Side chain changes in a nanobody designed against a TrkA domain protein

The target was a TrkA domain protein from Actinomycetes: MGKGVHIQELPGLGTRYDVDLRSSDGERVSIVVSRDGKRHLYVFTSRSDEPAAVVELTEEQARKIGAVLAGTFFTD

The starting binder was a nanobody of 116 residues: QLQLVESGGGLVQAGGSMRLSCAASGSISLAYVGWHRQAPGKQRELVAAIFFGITGYDDSVKGRFTISRDNTKNTVYLQMNSLKVEDTAVYYCARQDSWDTGPTYWGQGTQVTVSS

Backbone model:
Amino acid sequence: MGKGVHIQELPGLGTRYDVDLRSSDGERVSIVVSRDGKRHLYVFTSRSDEPAAVVELTEEQARKIGAVLAGTFFTD
Amino acid sequence: QLQLVESGGGLVQAGGSMRLSCAASGSISLAYVGWHRQAPGKQRELVAAIFFGITGYDDSVKGRFTISRDNTKNTVYLQMNSLKVEDTAVYYCARQDSWDTGPTYWGQGTQVTVSS
């Protein structure tokens, strides 16, 4: 069980993953992996239901961002 | 208590248009909302769904139906264009709140009848 990540199936759309950052200010990240393989990244910087940023990523872009965030991306 | 009320159904000629509304008693900002339909003698089927700006459609309605929402009115719309007799059904909206394993909330349904 992935603690701090909540999963919700969205019939007809894909799967939603909500990452709780344990922020007292309501900071959190929600990601929807849609059926066509795109990732929709929603960034919340407050307890508001309106995200501060929305970014659509291809699978390849998501892999690159994931590698950079995890420290596994190498250029040489 | 969460309530969903569908409206906008009725009789329409083939080729015509109709807009259904699903009004919620509470915020829909973080909710998944789907429109389903059930024709006589058939199983209920998902027609269209929306979550934030992500939409999905059954192949039988793609290009003809458009789902949208208005968060200020807590309402989800289904715009149905180029209606066909086979679109005749009772249309239901369904809502799943985020995060939890709580129940799906269903409306009472609204009849759409498309005549030739």

The site lay mostly on the target's strands. It included a hydrophobic patch around Leu10, Pro11, Leu13 and Val32, an aromatic stretch of His40, Tyr42 and Phe44, and a polar region with His6, Gln8, Arg16, Asp18 and Asp20. The nanobody faced it mainly with its binding loops, CDR1, CDR2 and CDR3. Both chains are numbered sequentially, without an antibody numbering scheme. All structures and binding outcomes here were computed, and none was measured.

Round 1 made the CDR1 change Tyr32→Met, which scored far below the starting design. The tyrosine had rested against the target's Leu10, Pro11 and Leu13 and formed a hydrogen bond to the Pro11 backbone. Methionine has neither a ring nor a hydroxyl, and the variant could not be placed reliably on the target.

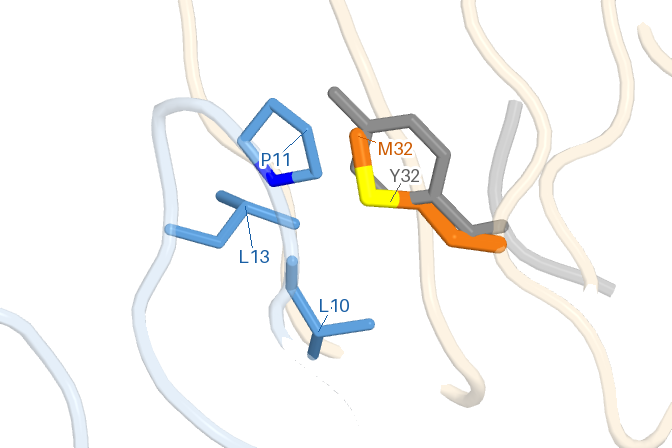
Tyr32→Met, with the old side chain in gray, the new one in orange and the target's Leu10, Pro11 and Leu13 in blue. The close-ups each come from a single predicted structure, whose polar contacts are dashed; the discussion ignores those that don't recur across predictions.

In round 2, Ser98→Arg in CDR3 was predicted to be neutral. Serine had only grazed the target's Gln8 and Arg16, and arginine merely brushed Gln8. The added charge found no partner in this model, and serine stayed.

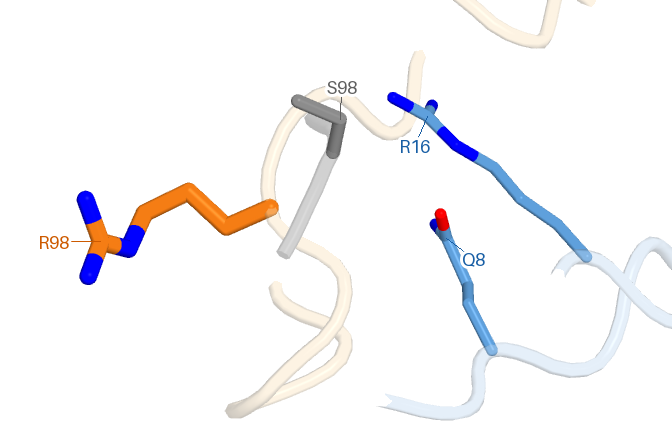
Ser98→Arg beside the target's Gln8 and Arg16.

Round 3 tried Gln96→Thr, also in CDR3, and scored about level with the start. Glutamine had made faint contact with the target's Gln8, Glu9 and Pro11, while the shorter threonine reached only Gln8. There was apparently little to lose, and the change was not kept.

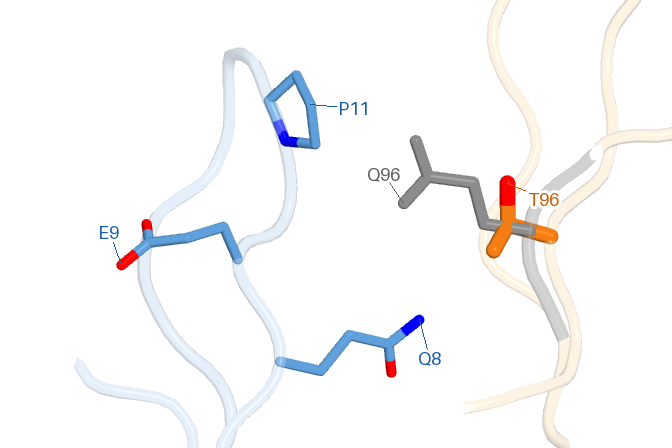
Gln96→Thr with the target's Gln8, Glu9 and Pro11.

Round 4 combined Leu30→His/Tyr32→Leu/Ala49→Ile/Asp97→His, and the predicted effect was negative. The nanobody shifted on the target. Its residue 30 left the target's Arg16, Phe44 and Asp49 for Tyr42, Pro51 and Val54, and its new His97 also met Tyr42. Binder Ile49 still touched target Leu13, but binder positions 32 and 46 both lost their hold on target Pro11. No single change could be blamed, and all were dropped.

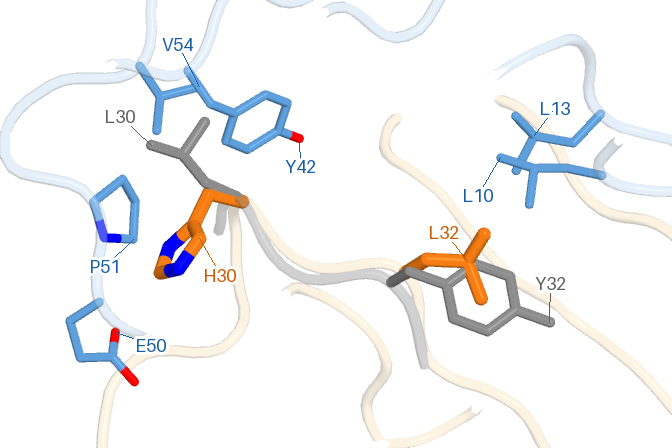
Leu30→His/Tyr32→Leu near the target's Leu10, Leu13, Tyr42 and Pro51, with the old binder laid onto the new pose.

Ser98→Asp, in round 5, made no real difference to predicted binding. Aspartate only skimmed the target's Gln8, as arginine had. With either charge tolerated, the position seemed peripheral in this pose, and the starting nanobody remained the best design so far.

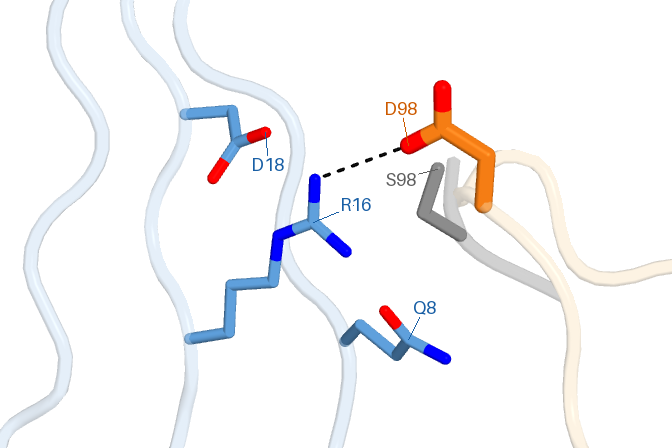
Ser98→Asp near the target's Gln8, Arg16 and Asp18.

Round 6, Tyr32→Gly, was computed to be strongly unfavorable. It removed the whole side chain that had covered the target's Leu10, Pro11 and Leu13, and no dependable complex emerged. Glycine may also have loosened the binder's backbone.

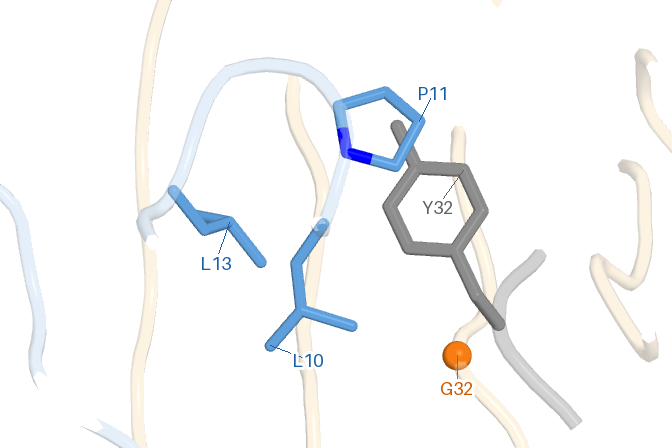
Tyr32→Gly opposite the target's Leu10, Pro11 and Leu13.

With Ala49→Met in CDR2, the round 7 design was predicted to bind far worse. Alanine's methyl group had sat against the target's Leu13. The variant gave no trustworthy pose to inspect, but a plausible reading is that the long methionine could not fit while the nanobody held its original position.

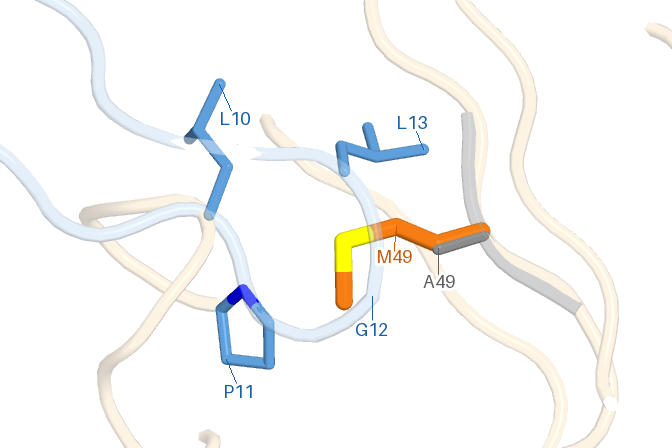
Ala49→Met laid onto the earlier design's pose, with the target's Leu10, Pro11, Gly12 and Leu13.

Round 8 brought Phe52→Met in CDR2, which scored above the start and became the best design so far. Methionine lay against the target's Tyr42 and Pro51, just as phenylalanine had. A flexible chain may have settled there more easily than a rigid ring, but the contacts alone did not explain the gain.

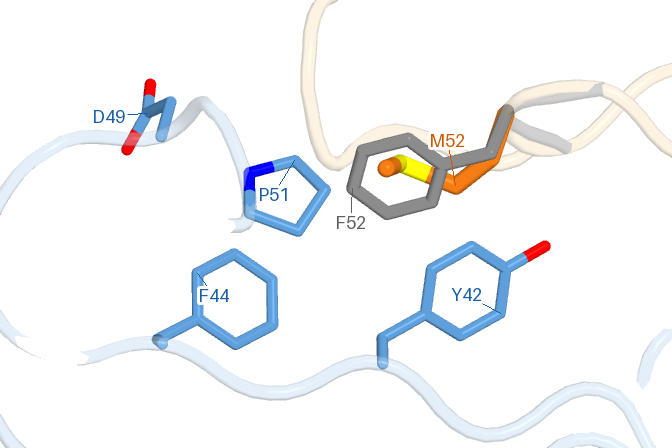
Phe52→Met among the target's Tyr42, Phe44, Asp49 and Pro51.

In round 9, Tyr32→Phe was predicted to be deleterious relative to the Met52 design. The ring still covered the target's Leu10, Pro11 and Leu13, but the hydrogen bond to the Pro11 backbone was gone, and binder Ile54 lost contact with target Leu13. Since the two side chains differ only by a hydroxyl, that group probably helped hold the binder in register.

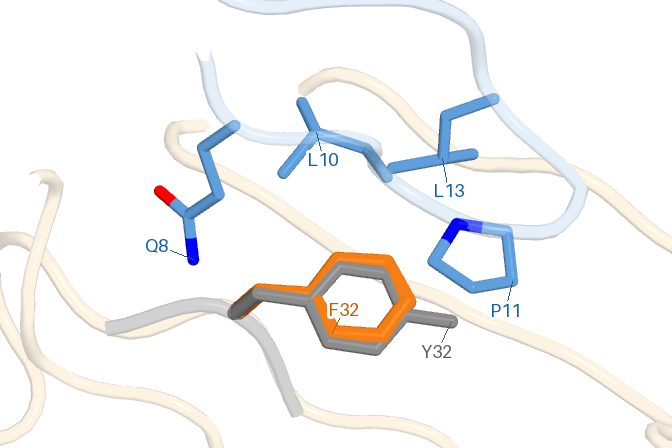
Tyr32→Phe with the target's Gln8, Leu10, Pro11 and Leu13.

Round 10 introduced Gly53→Thr in CDR2, and the predicted effect was positive. Glycine had scarcely reached the target's Tyr42. Threonine leaned on that residue and hydrogen bonded to it through both backbone and side chain. Its methyl and hydroxyl likely suited a tyrosine, which is itself partly nonpolar and partly polar. Thr53 joined Met52 in the best design so far.

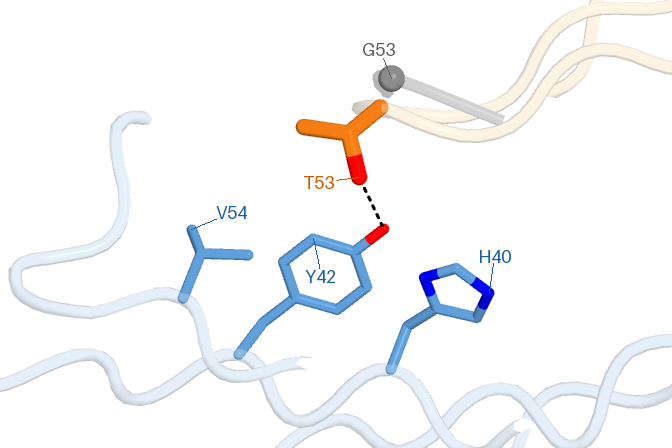
Gly53→Thr beside the target's His40, Tyr42 and Val54.

Tyr32→Leu, made alone in round 11, scored far below that design. Leucine kept contact with the target's Leu10 and Leu13 but lost both the packing and the hydrogen bond at Pro11. A new backbone hydrogen bond between binder Ser98 and target Gln8 did not make up the difference. Hydrophobicity alone appeared insufficient at position 32.

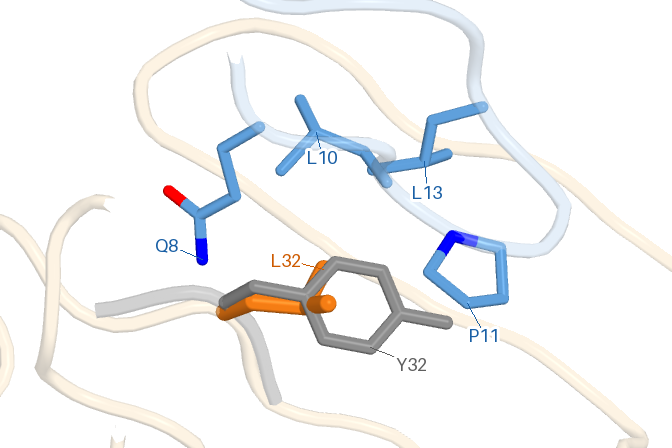
Tyr32→Leu facing the target's Gln8, Leu10, Pro11 and Leu13.

Round 12 repeated Ser98→Arg on the updated design, where it was again predicted to be neutral. By now the serine formed a hydrogen bond with the target's Arg16. Arginine made a backbone hydrogen bond there and a salt bridge to target Asp18, but sat close to the target's positive Arg16 and Arg28. Attraction and repulsion may have cancelled, and serine was retained.

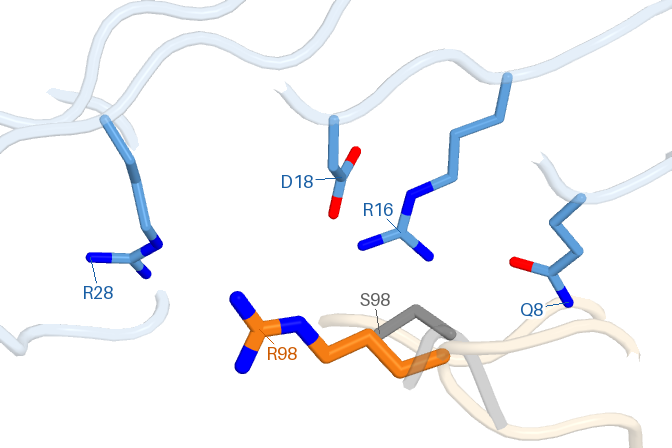
Ser98→Arg among the target's Gln8, Arg16, Asp18 and Arg28.

Round 13, Tyr32→Val, was computed to be highly unfavorable. Of the tyrosine's target partners, the short, branched valine held only Leu10, giving up Pro11 and Leu13. Binder Thr53 also lost its backbone hydrogen bond to target Tyr42, suggesting that the disturbance spread into CDR2.

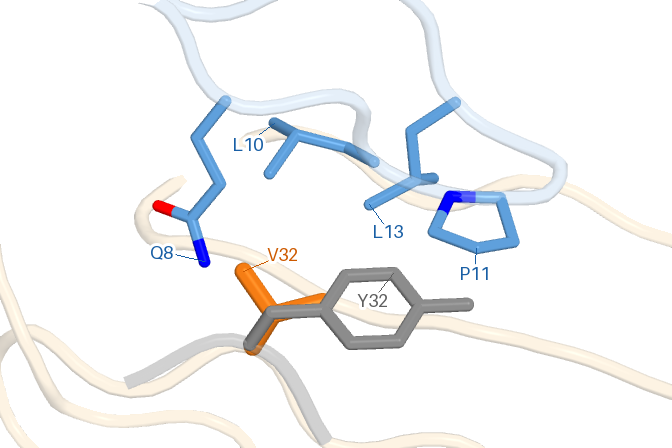
Tyr32→Val near the target's Gln8, Leu10, Pro11 and Leu13.

In round 14, Phe51→Met in CDR2 gave a design predicted to bind worse. Methionine touched the same target residues, Leu10, Arg16 and Val32, and binder Met52 even gained contact with target Phe44. The contacts therefore did not account for the loss, though a broad, flat ring may fill this space better.

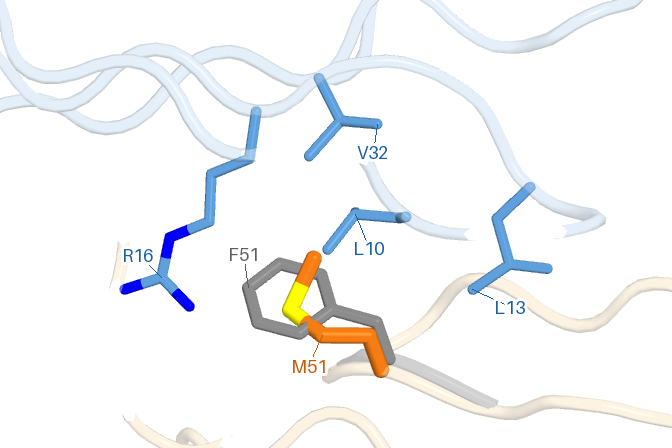
Phe51→Met with the target's Leu10, Leu13, Arg16 and Val32.

Round 15 tested Gly56→Asp in CDR2, which scored about the same as the best design so far. Both residues made only glancing contact with the target's Gly12 and Leu13. Binder Thr53 lost its packing against target Tyr42 at no clear net cost, and glycine stayed.

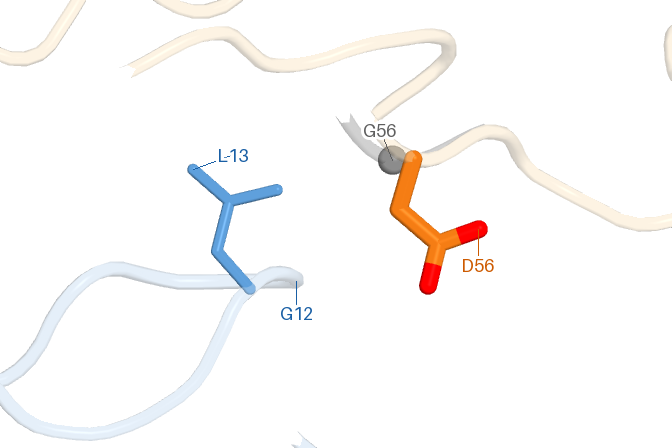
Gly56→Asp beside the target's Gly12 and Leu13.

Round 16 combined Met52→Leu/Ile54→Val/Ser98→Arg/Trp99→Tyr and was predicted to be beneficial. In CDR2, Leu52 kept the target's Tyr42 but released Pro51, while the binder's smaller Val54 kept the target's Leu13, Val32 and His40 but released Tyr42.

CDR3 engaged the polar region more fully. Its Arg98, though still near the target's positive Arg16, now formed salt bridges with target Asp18 and Asp20 and backbone hydrogen bonds with target His6 and Gln8. Binder Tyr99 rested on that histidine, which the tryptophan had by then only brushed. Binder Gln96 and Asp100 gained hydrogen bonds to target Glu9 and Gln8, respectively. This network plausibly helped, but no single change could take the credit, especially as arginine alone had been neutral. All four were carried forward.

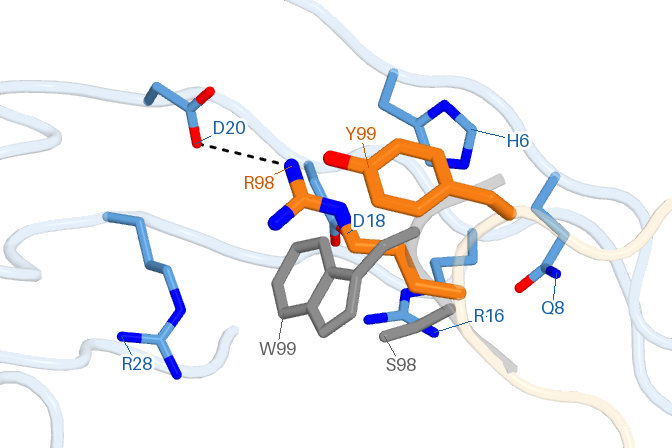
Ser98→Arg/Trp99→Tyr with the target's His6, Gln8, Arg16, Asp18, Asp20 and Arg28.

Round 17 made Leu30→Pro/Tyr32→Met/Thr53→Trp/Thr55→Phe, with a strongly negative predicted effect. No credible pose was found. The changes replaced side chains that had engaged the target's Phe44, Pro11 and Tyr42, and added bulk near Leu13. Tyr32→Met had been very damaging on its own and may have been enough, but the contributions could not be separated.

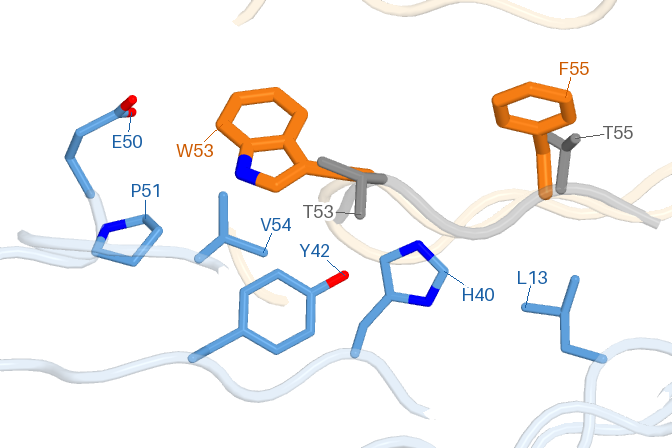
Thr53→Trp/Thr55→Phe near the target's Leu13, His40, Tyr42 and Pro51.

The best design overall came from round 16. It carried Phe52→Leu/Gly53→Thr/Ile54→Val/Ser98→Arg/Trp99→Tyr and was predicted to bind far better than the start, with a confidently modelled interface.

Its sequence was: QLQLVESGGGLVQAGGSMRLSCAASGSISLAYVGWHRQAPGKQRELVAAIFLTVTGYDDSVKGRFTISRDNTKNTVYLQMNSLKVEDTAVYYCARQDRYDTGPTYWGQGTQVTVSS

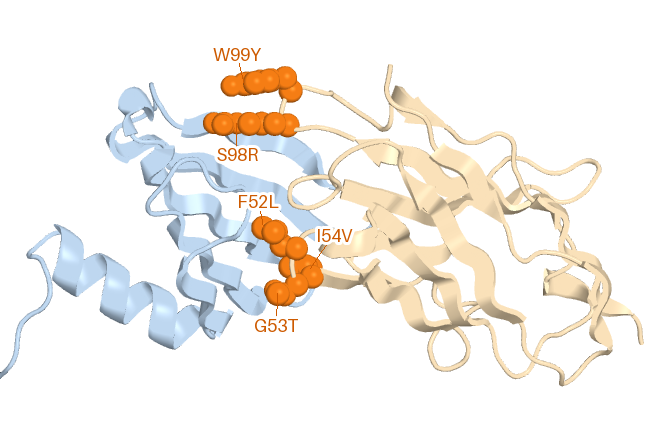
The final complex, with the target in pale blue, the binder in pale orange and side chains that differ from the start as orange spheres.

Against this target's hydrophobic patch, the predictions favor tyrosine at binder position 32, where its ring covers Leu10, Pro11 and Leu13 and its hydroxyl can reach the target backbone. They also favor phenylalanine at binder position 51 and a small alanine at 49. Around target Tyr42, they favor a hydrogen bonding threonine at binder position 53 and a nonaromatic, hydrophobic side chain at 52. Methionine helped there by itself, whereas the binder's Leu52, Val54, Arg98 and Tyr99 are supported only as a set, with the arginine reaching target Asp18 and Asp20.

Isolated changes at binder positions 56, 96 and 98 offered no predicted gain. The changes the predictions argue against are a long side chain at binder position 49, loss of the ring at 51 and, most consistently, replacement of the binder's Tyr32, even by phenylalanine.